# Fitting an antibody to 3-isopropylmalate dehydratase

This site mixes oily and aromatic side chains with charged ones, across helices, strands and loops. A binder must cover nonpolar surface without stranding the polar groups beside it. The target is 3-isopropylmalate dehydratase from Flavobacteriaceae, possibly a single domain of it. All structures and binding changes here come from computation, not measurement.

Target: MIQIKDKNGENVEVANLTQAIEQADYFRNFAHSDKLFEKFDRKRQAYWQDMYEKLVAISNLDVEQTKK

Starting antibody Fv: VH: EVQLQQSGVELVRAGSSVKMSCKASGYSFDDYTQNWVKQRPGQGLEWIGYNLPGNVFKTYNEKFKGKTTLTVDKSSNTAYMQLRSLTSEDSAVYFCARINQEGAPIEDTYWGQGTTLTVSS VL: DIQMTQIPSSLSASLGDRVSISCRASQDIFGALNWYQQKPDGTIKLLIYFSSTLASGVPSRFSGSGSGTDYSLTISNLEQEDIATYFCQQGGMQPSTFGGGTKLEIK

Folding the sequences together gives this model.
């Protein structure tokens, strides 16, 4: 179980790093077709972009440790 | 026809644990958060936390972090909430809900019927 | 955490009246504000999502407005079935938070 601080400073538990990266990738690219949501969608994309970057960074550290 | 069917009324002793369920149907279970909300008699609503199905992400309201464990079973489209070390303060109606959250589509919200928990001394 | 201040906490009105309930967020929630109705039997249903969009099957006498931090629910032509407690909920920032509720009574 991995613990990550999200963009809002809240602790988020992550059970499966590979699946978490896939889900964060989906959400960081998601936008509603209705322009009503445009400002909200940008905020949410920024949240998931931050999460994605943190998860990928953890994944890269795992790979580097395994090579050693 | 989105449905969230919650488990039945719970009467439990203080100090014990309880696990309640919320079975989802009528939508893609993996694409939405499964939220839990507490309502004490005559009081407002408190968000407890959510799972994103697959146990990929869990987020808890800090107030409930030591009290609760949220899990899902993707094969049965069922979310679970376990409450431990029960006291009278835990007596409440507990709702599961698909509600608007940062990190999920926001326009569709649905609520289960609620599970009443009574904690006896 | 975003605090949601909902006023009034209760109100009493007559059939046919027009009433308004307000919610203020402690910071911008980008329009992600829902209104819920909780009937006396405890069941909760969505009335308004994303500030002003009427949920399916909800009568047009319900309307929502607002942006940024300030939002309101208006109920026109109050009917007996509108006896309920009303809650706002923000979904713009985690964790999601609720207003304290407004108990509506018909006198």
């Amino acid at each position: 179980m991995i613990q990550i601080k999200d963009k809002n400073g809240e602790n988020v538990e992550v059970a499966n790093l590979t699946q978490a990266i896939e889900q964060a990738d989906y959400f960081r690219n998601f936008a509603h077709s209705d322009k009503l949501f445009e400002k909200f969608d940008r905020k949410r994309q920024a949240y998931w972009q931050d999460m994605y970057e943190k998860l990928v960074a953890i994944s890269n550290l795992d790979v580097e440790q395994t090579k050693k | 026809e989105v449905q969230l069917q919650q488990s039945g009324v719970e009467l439990v002793r203080a100090g014990s644990s309880v696990k309640m369920s919320c079975k989802a149907s009528g939508y893609s279970f993996d694409d939405y958060t499964q939220n839990w909300v507490k309502q004490r008699p005559g009081q407002g609503l408190e968000w407890i936390g959510y799972n994103l199905p697959g146990n990929v992400f869990k987020t808890y309201n800090e107030k409930f972090k030591g009290k609760t464990t949220l899990t899902v079973d993707k094969s049965s489209n069922t979310a679970y909430m376990q409450l431990r070390s029960l006291t009278s303060e835990d007596s409440a109606v507990y709702f599961c809900a698909r509600i608007n959250q940062e990190g999920a589509p926001i326009e569709d919200t649905y609520w289960g019927q609620g599970t009443t928990l009574t904690v006896s001394s | 955490d975003i605090q949601m201040t909902q006023i009034p906490s209760s109100l009493s009105a007559s059939l046919g009246d027009r009433v308004s309930i307000s919610c203020r967020a402690s910071q911008d929630i980008f329009g992600a504000l829902n209104w819920y109705q909780q009937k006396p039997d405890g069941t909760i249903k969505l009335l308004i999502y994303f500030s002003s969009t009427l949920a399916s099957g909800v009568p047009s006498r319900f309307s929502g407005s607002g942006s940024g931090t300030d939002y309101s629910l208006t109920i026109s032509n109050l009917e007996q079935e509108d006896i309920a407690t009303y809650f706002c909920q923000q979904g713009g920032m985690q964790p999601s938070t609720f207003g304290g509720g407004t108990k509506l009574e018909i006198k």

HC and LC mark the antibody's heavy and light chains, each numbered sequentially; unmarked residues are the target's. Each mutant is compared with its parent, the best design so far.

## CDR-H2 and the light-chain loops

Q: What happens with methionine in place of HC Phe57 and isoleucine in place of LC Phe50? The starting design has no reliable placement on the target, so their contacts are unknown.

A: Computed binding goes down. The mutant cannot be placed either, leaving no structural explanation.

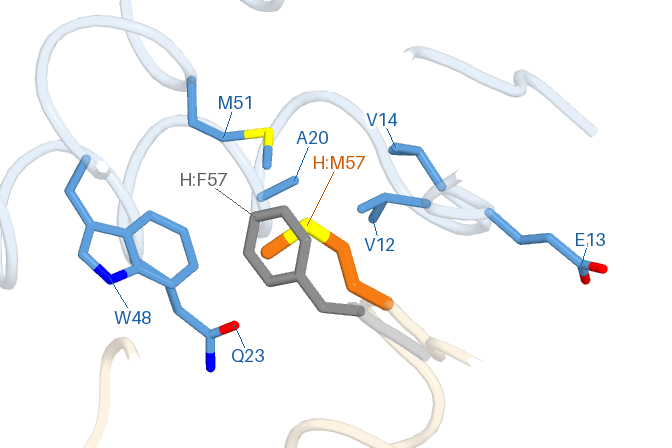
Methionine in place of HC Phe57 near Val12, Trp48 and Met51, with the old side chain gray, the new one orange and target residues blue. These views use one predicted model apiece and draw its polar contacts as dashes; only those that persist from model to model count as bonds in the text.

Q: How about leucine in place of LC Gly92 and proline in place of LC Gln94, two CDR-L3 residues also without known contacts?

A: The predicted gain is large, and this mutant becomes the parent. A credible complex emerges: LC Leu92 rests against Phe40, Lys43 and Arg44, while LC Pro94 meets Tyr47. They also form backbone hydrogen bonds to Arg44 and Asn8, respectively. Added nonpolar surface and a stiffer loop may both contribute.

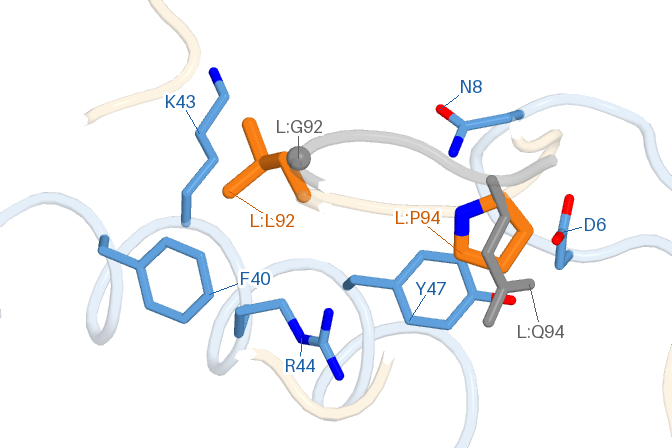
Leucine in place of LC Gly92 and proline in place of LC Gln94, with Asn8, Phe40, Lys43, Arg44 and Tyr47.

## The helical surfaces

Q: What comes of serine in place of HC Gly103 and glutamate in place of LC Leu92? The glycine, in CDR-H3, grazes His32, Phe40 and Arg44; the leucine covers Phe40, Lys43 and Arg44.

A: The pair is predicted to impair binding severely. The serine only brushes Phe27 and Arg44, and the antibody shifts. The glutamate forms a salt bridge with Lys43 but leaves Phe40, probably a poor trade, though either mutation could be responsible.

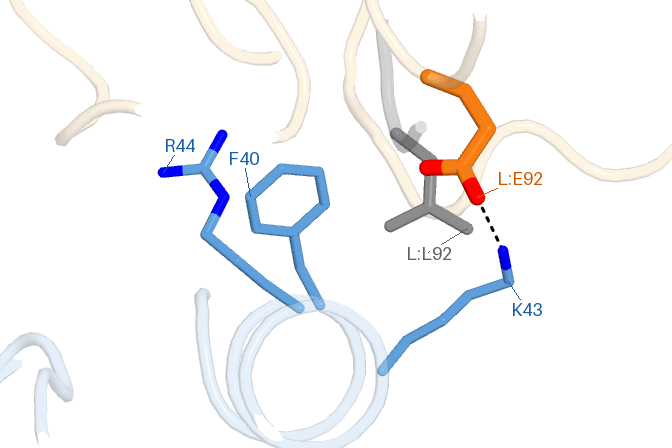
Glutamate in place of LC Leu92, with Phe40, Lys43 and Arg44.

Q: What does tryptophan in place of LC Leu92 do alone, against that same Phe40 patch?

A: It brings a large predicted loss. No dependable complex remains, suggesting that the bulky rings do not fit leucine's space.

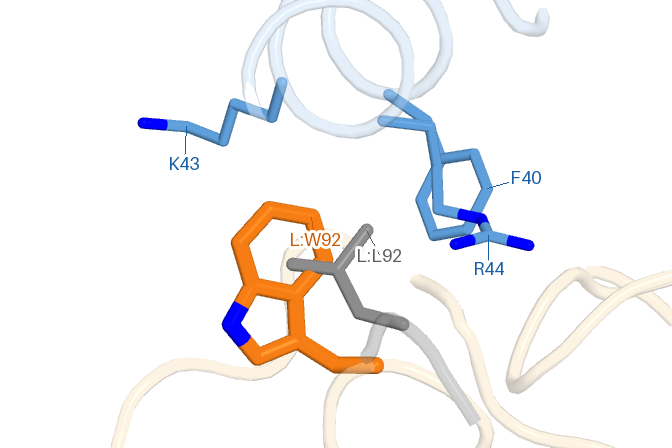
Tryptophan in place of LC Leu92, beside Phe40, Lys43 and Arg44.

Q: What follows from asparagine in place of HC Phe57 and tyrosine in place of LC Phe50? The former phenylalanine sits among Val12, Val14, Ala20, Gln23, Trp48, Met51 and Leu55; the latter touches Phe37.

A: This mutant is predicted to bind far more weakly, and its placement becomes uncertain. Burying a polar amide in an oily pocket is a plausible cause, although the tyrosine may share the blame.

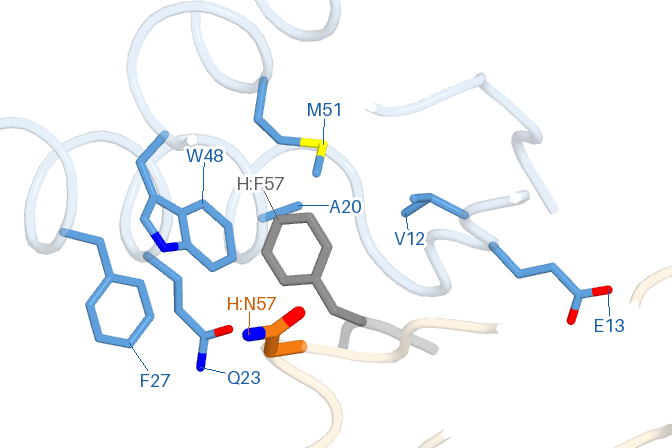
Asparagine in place of HC Phe57, laid onto the parent's pose near Val12, Ala20, Trp48 and Met51.

Q: What about glutamate in place of LC Gly91 and aspartate in place of LC Leu92? Both old residues make backbone hydrogen bonds to Arg44, and the leucine covers Phe40 and Lys43.

A: Computed binding goes down. LC Glu91 keeps its backbone bond and LC Asp92 pairs with Lys43, but the Phe40 contact disappears, as do some heavy-chain contacts with the target's strands. Again, a salt bridge seems not to repay lost packing.

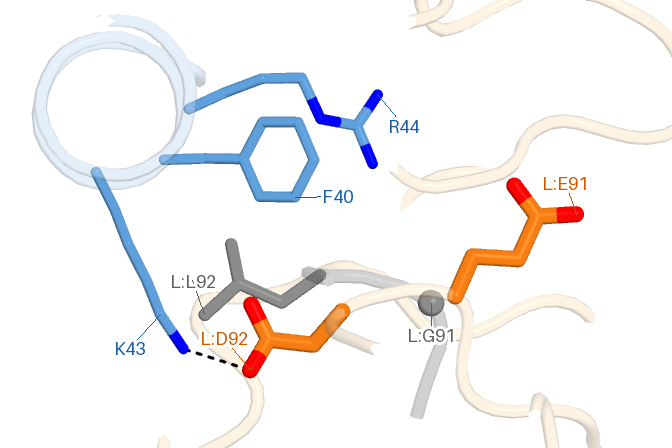
Glutamate in place of LC Gly91 and aspartate in place of LC Leu92, with Phe40, Lys43 and Arg44.

## The strand edge and the CDR3 loops

Q: What is the effect of isoleucine in place of HC Lys58, a CDR-H2 residue that pairs backbone to backbone with Glu13?

A: It is predicted to improve binding and is carried forward. The pairing persists, while HC Glu102 gains a salt bridge with Arg44 and both packing and a hydrogen bond with Trp48. Isoleucine favors extended backbones and may steady the strand pairing, but the local contacts do not explain the gain.

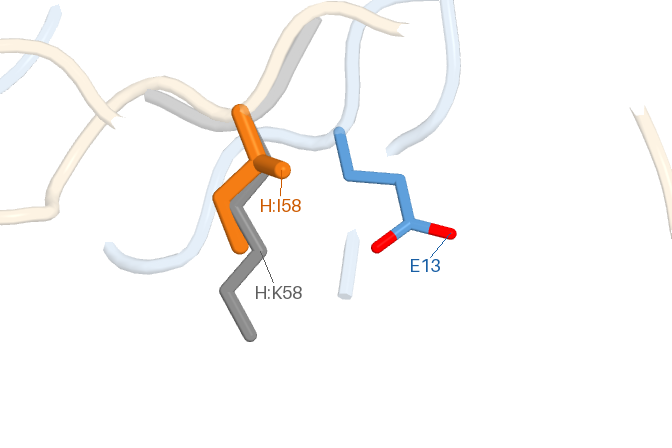
Isoleucine in place of HC Lys58, next to Glu13.

Q: How does the design take glutamine in place of HC Pro53 and tyrosine in place of LC Met93? The proline's backbone bonds to Gln23, and the methionine leans on Asn8.

A: Predicted binding is about the same, and the parent stays. The glutamine packs against Gln23 without that bond, and the tyrosine reaches Tyr47 as well as Asn8. Losses elsewhere, including HC Glu62's salt bridge with Lys5, may offset the added contact.

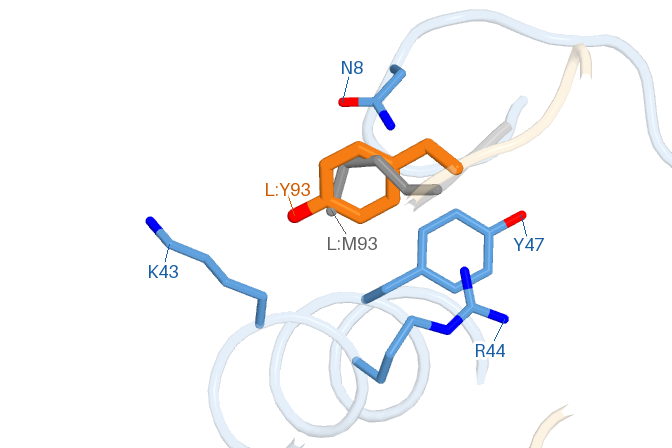
Tyrosine in place of LC Met93, with Asn8, Lys43, Arg44 and Tyr47.

Q: What happens with tyrosine in place of HC Glu102 and valine in place of LC Ala32? The glutamate engages Phe27, Arg44 and Trp48; the alanine, in CDR-L1, touches Phe40.

A: Computed binding falls sharply. The tyrosine retains only Phe27, losing the salt bridge and hydrogen bond, which likely matters. The valine still meets Phe40 but may crowd it, since LC Phe30 loses that contact.

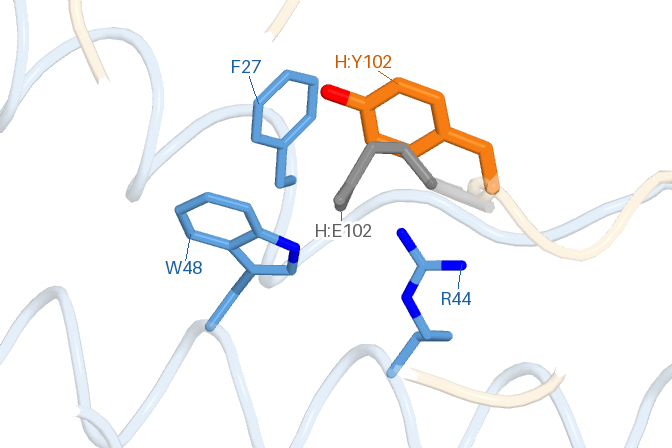
Tyrosine in place of HC Glu102, with Phe27, Arg44 and Trp48.

Q: And methionine in place of HC Gly103, with leucine in place of LC Pro94? The glycine now skims Phe27 and Phe30; the proline meets Tyr47 and bonds to Asn8.

A: The combination is predicted to be harmful. The methionine gains packing against Tyr26, Phe27 and Phe30, while the leucine keeps the Asn8 bond but leaves Tyr47. Losing proline's fit, or glycine's flexibility, may outweigh the new contacts.

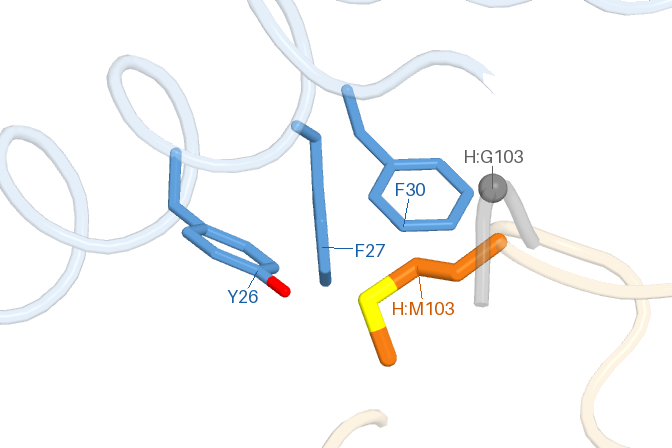
Methionine in place of HC Gly103, among Tyr26, Phe27 and Phe30.

## The face around Phe37 and Phe40

Q: What results from lysine in place of HC Ile58, which pairs with Glu13, and tyrosine in place of LC Phe50, which lies against Phe37 and Phe40 from CDR-L2?

A: The result is a predicted loss. The backbone pairing survives, but HC Glu102 lets go of Trp48, and the tyrosine trades Phe40 for Leu36. Undoing the earlier isoleucine mutation could account for this by itself.

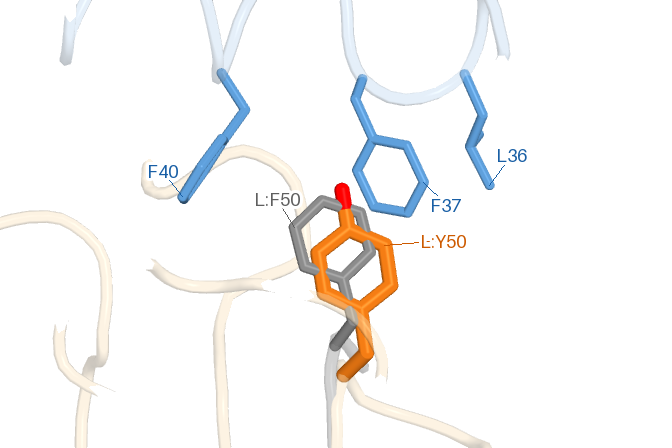
Tyrosine in place of LC Phe50, with Leu36, Phe37 and Phe40.

Q: What if tyrosine in place of LC Phe50 comes with leucine in place of LC Pro94? The old residues meet Phe37 and Phe40, and Asn8 and Tyr47, respectively.

A: This mutant is predicted to bind much more weakly. The tyrosine keeps both aromatic partners and bonds to the Leu36 backbone, but the leucine merely grazes Glu10, and HC Tyr60 loses its backbone pairing with Asn11. That points toward the proline's loss, without isolating it.

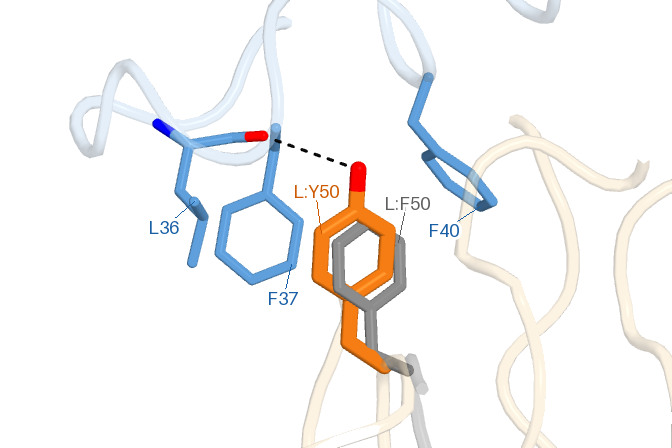
Tyrosine in place of LC Phe50, alongside Leu36, Phe37 and Phe40.

Q: What about alanine in place of LC Leu92, which covers Phe40 and Lys43 and bonds through its backbone to Arg44?

A: Computed binding drops steeply. The backbone bond remains, but the packing vanishes and HC Tyr60 loses its strand contacts. Leucine's side chain appears to help seat the whole antibody.

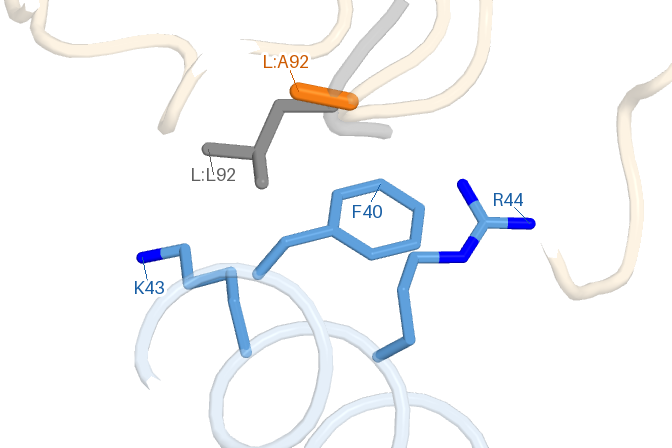
Alanine in place of LC Leu92, with Phe40, Lys43 and Arg44.

Q: How does leucine in place of LC Phe50 fare alone, at the contact with Phe37 and Phe40?

A: It is predicted to be very harmful. Leucine reaches only Phe37, so this spot probably needs the breadth of an aromatic ring as well as nonpolar character.

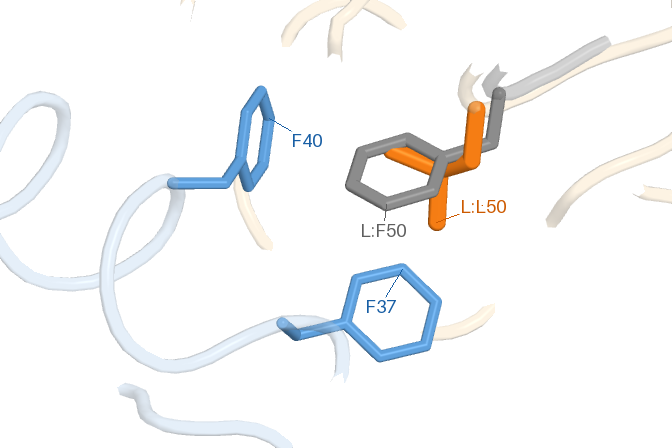
Leucine in place of LC Phe50, near Phe37 and Phe40.

## The Asn8 loop and the Trp48 pocket

Q: What does glutamate in place of LC Met93, which touches Asn8, do?

A: It is predicted to be harmless but no real help, so the parent stays. Glutamate keeps the Asn8 contact, suggesting a position with little chemical preference.

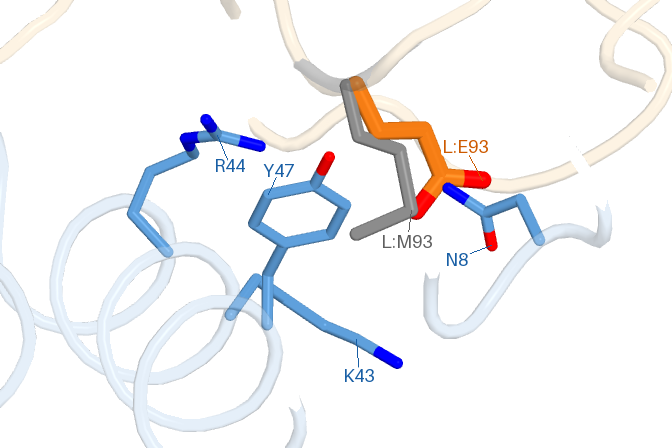
Glutamate in place of LC Met93, with Asn8, Lys43, Arg44 and Tyr47.

Q: What comes of leucine in place of HC Phe57 and tyrosine in place of LC Phe30? The former ring fills the pocket around Val12, Trp48 and Met51; the latter touches Lys39, Phe40 and Lys43.

A: A predicted gain follows, and both mutations are kept. The tyrosine holds the same partners. The leucine stays in the pocket but gives up Gln23 and Leu55, while HC Val56 gains backbone pairing with Asn16. The smaller side chain may let CDR-H2 settle closer, though neither mutation is tested alone.

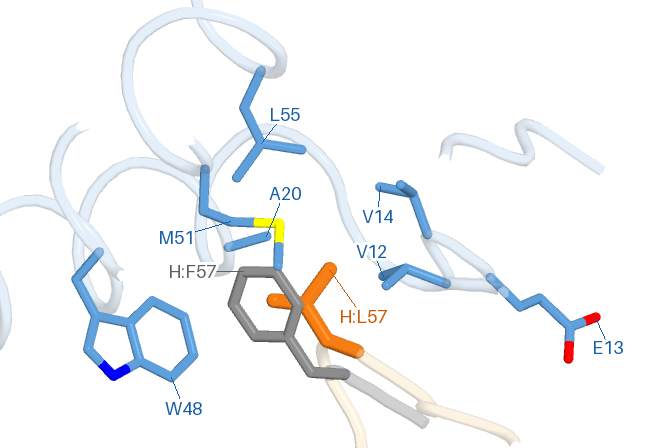
Leucine in place of HC Phe57, among Val12, Val14, Ala20, Trp48, Met51 and Leu55.

## What this target wants

The best design carries HC Leu57 and HC Ile58 with LC Tyr30, LC Leu92 and LC Pro94, and is predicted to bind far more tightly than the start.

Final sequence: VH: EVQLQQSGVELVRAGSSVKMSCKASGYSFDDYTQNWVKQRPGQGLEWIGYNLPGNVLITYNEKFKGKTTLTVDKSSNTAYMQLRSLTSEDSAVYFCARINQEGAPIEDTYWGQGTTLTVSS VL: DIQMTQIPSSLSASLGDRVSISCRASQDIYGALNWYQQKPDGTIKLLIYFSSTLASGVPSRFSGSGSGTDYSLTISNLEQEDIATYFCQQGLMPPSTFGGGTKLEIK

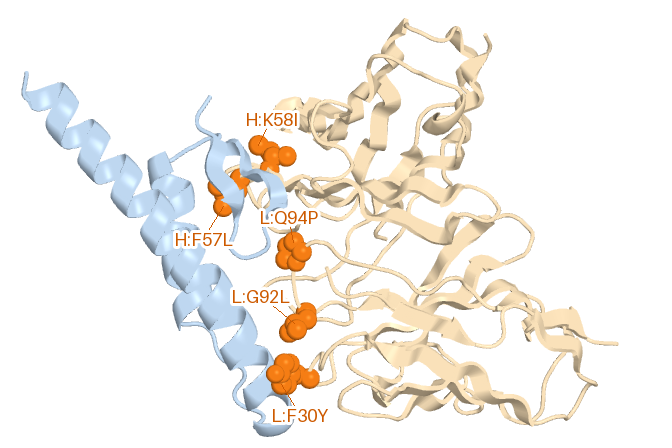
The whole final complex, with the target pale blue, the antibody pale orange and side chains that differ from the start as orange spheres.

The predictions favor nonpolar cover for the Phe40 face, with leucine at LC 92 and phenylalanine at LC 50, each supported by single mutations. They also favor isoleucine at HC 58, where HC Val56, HC Ile58 and HC Tyr60 pair with the target's backbone. Evidence from paired mutations supports proline at LC 94 against Tyr47, leucine at HC 57 in the oily pocket, an aromatic ring at LC 30, and glutamate at HC 102 for Arg44 and Trp48. LC 93 appears tolerant.

The predictions argue against a tiny, bulky or acidic residue at LC 92, against leucine at LC 50 and, less certainly, against a polar residue at HC 57 or the loss of HC Glu102 or LC Pro94. A new salt bridge to Lys43 appears to be a poor exchange for covering Phe40.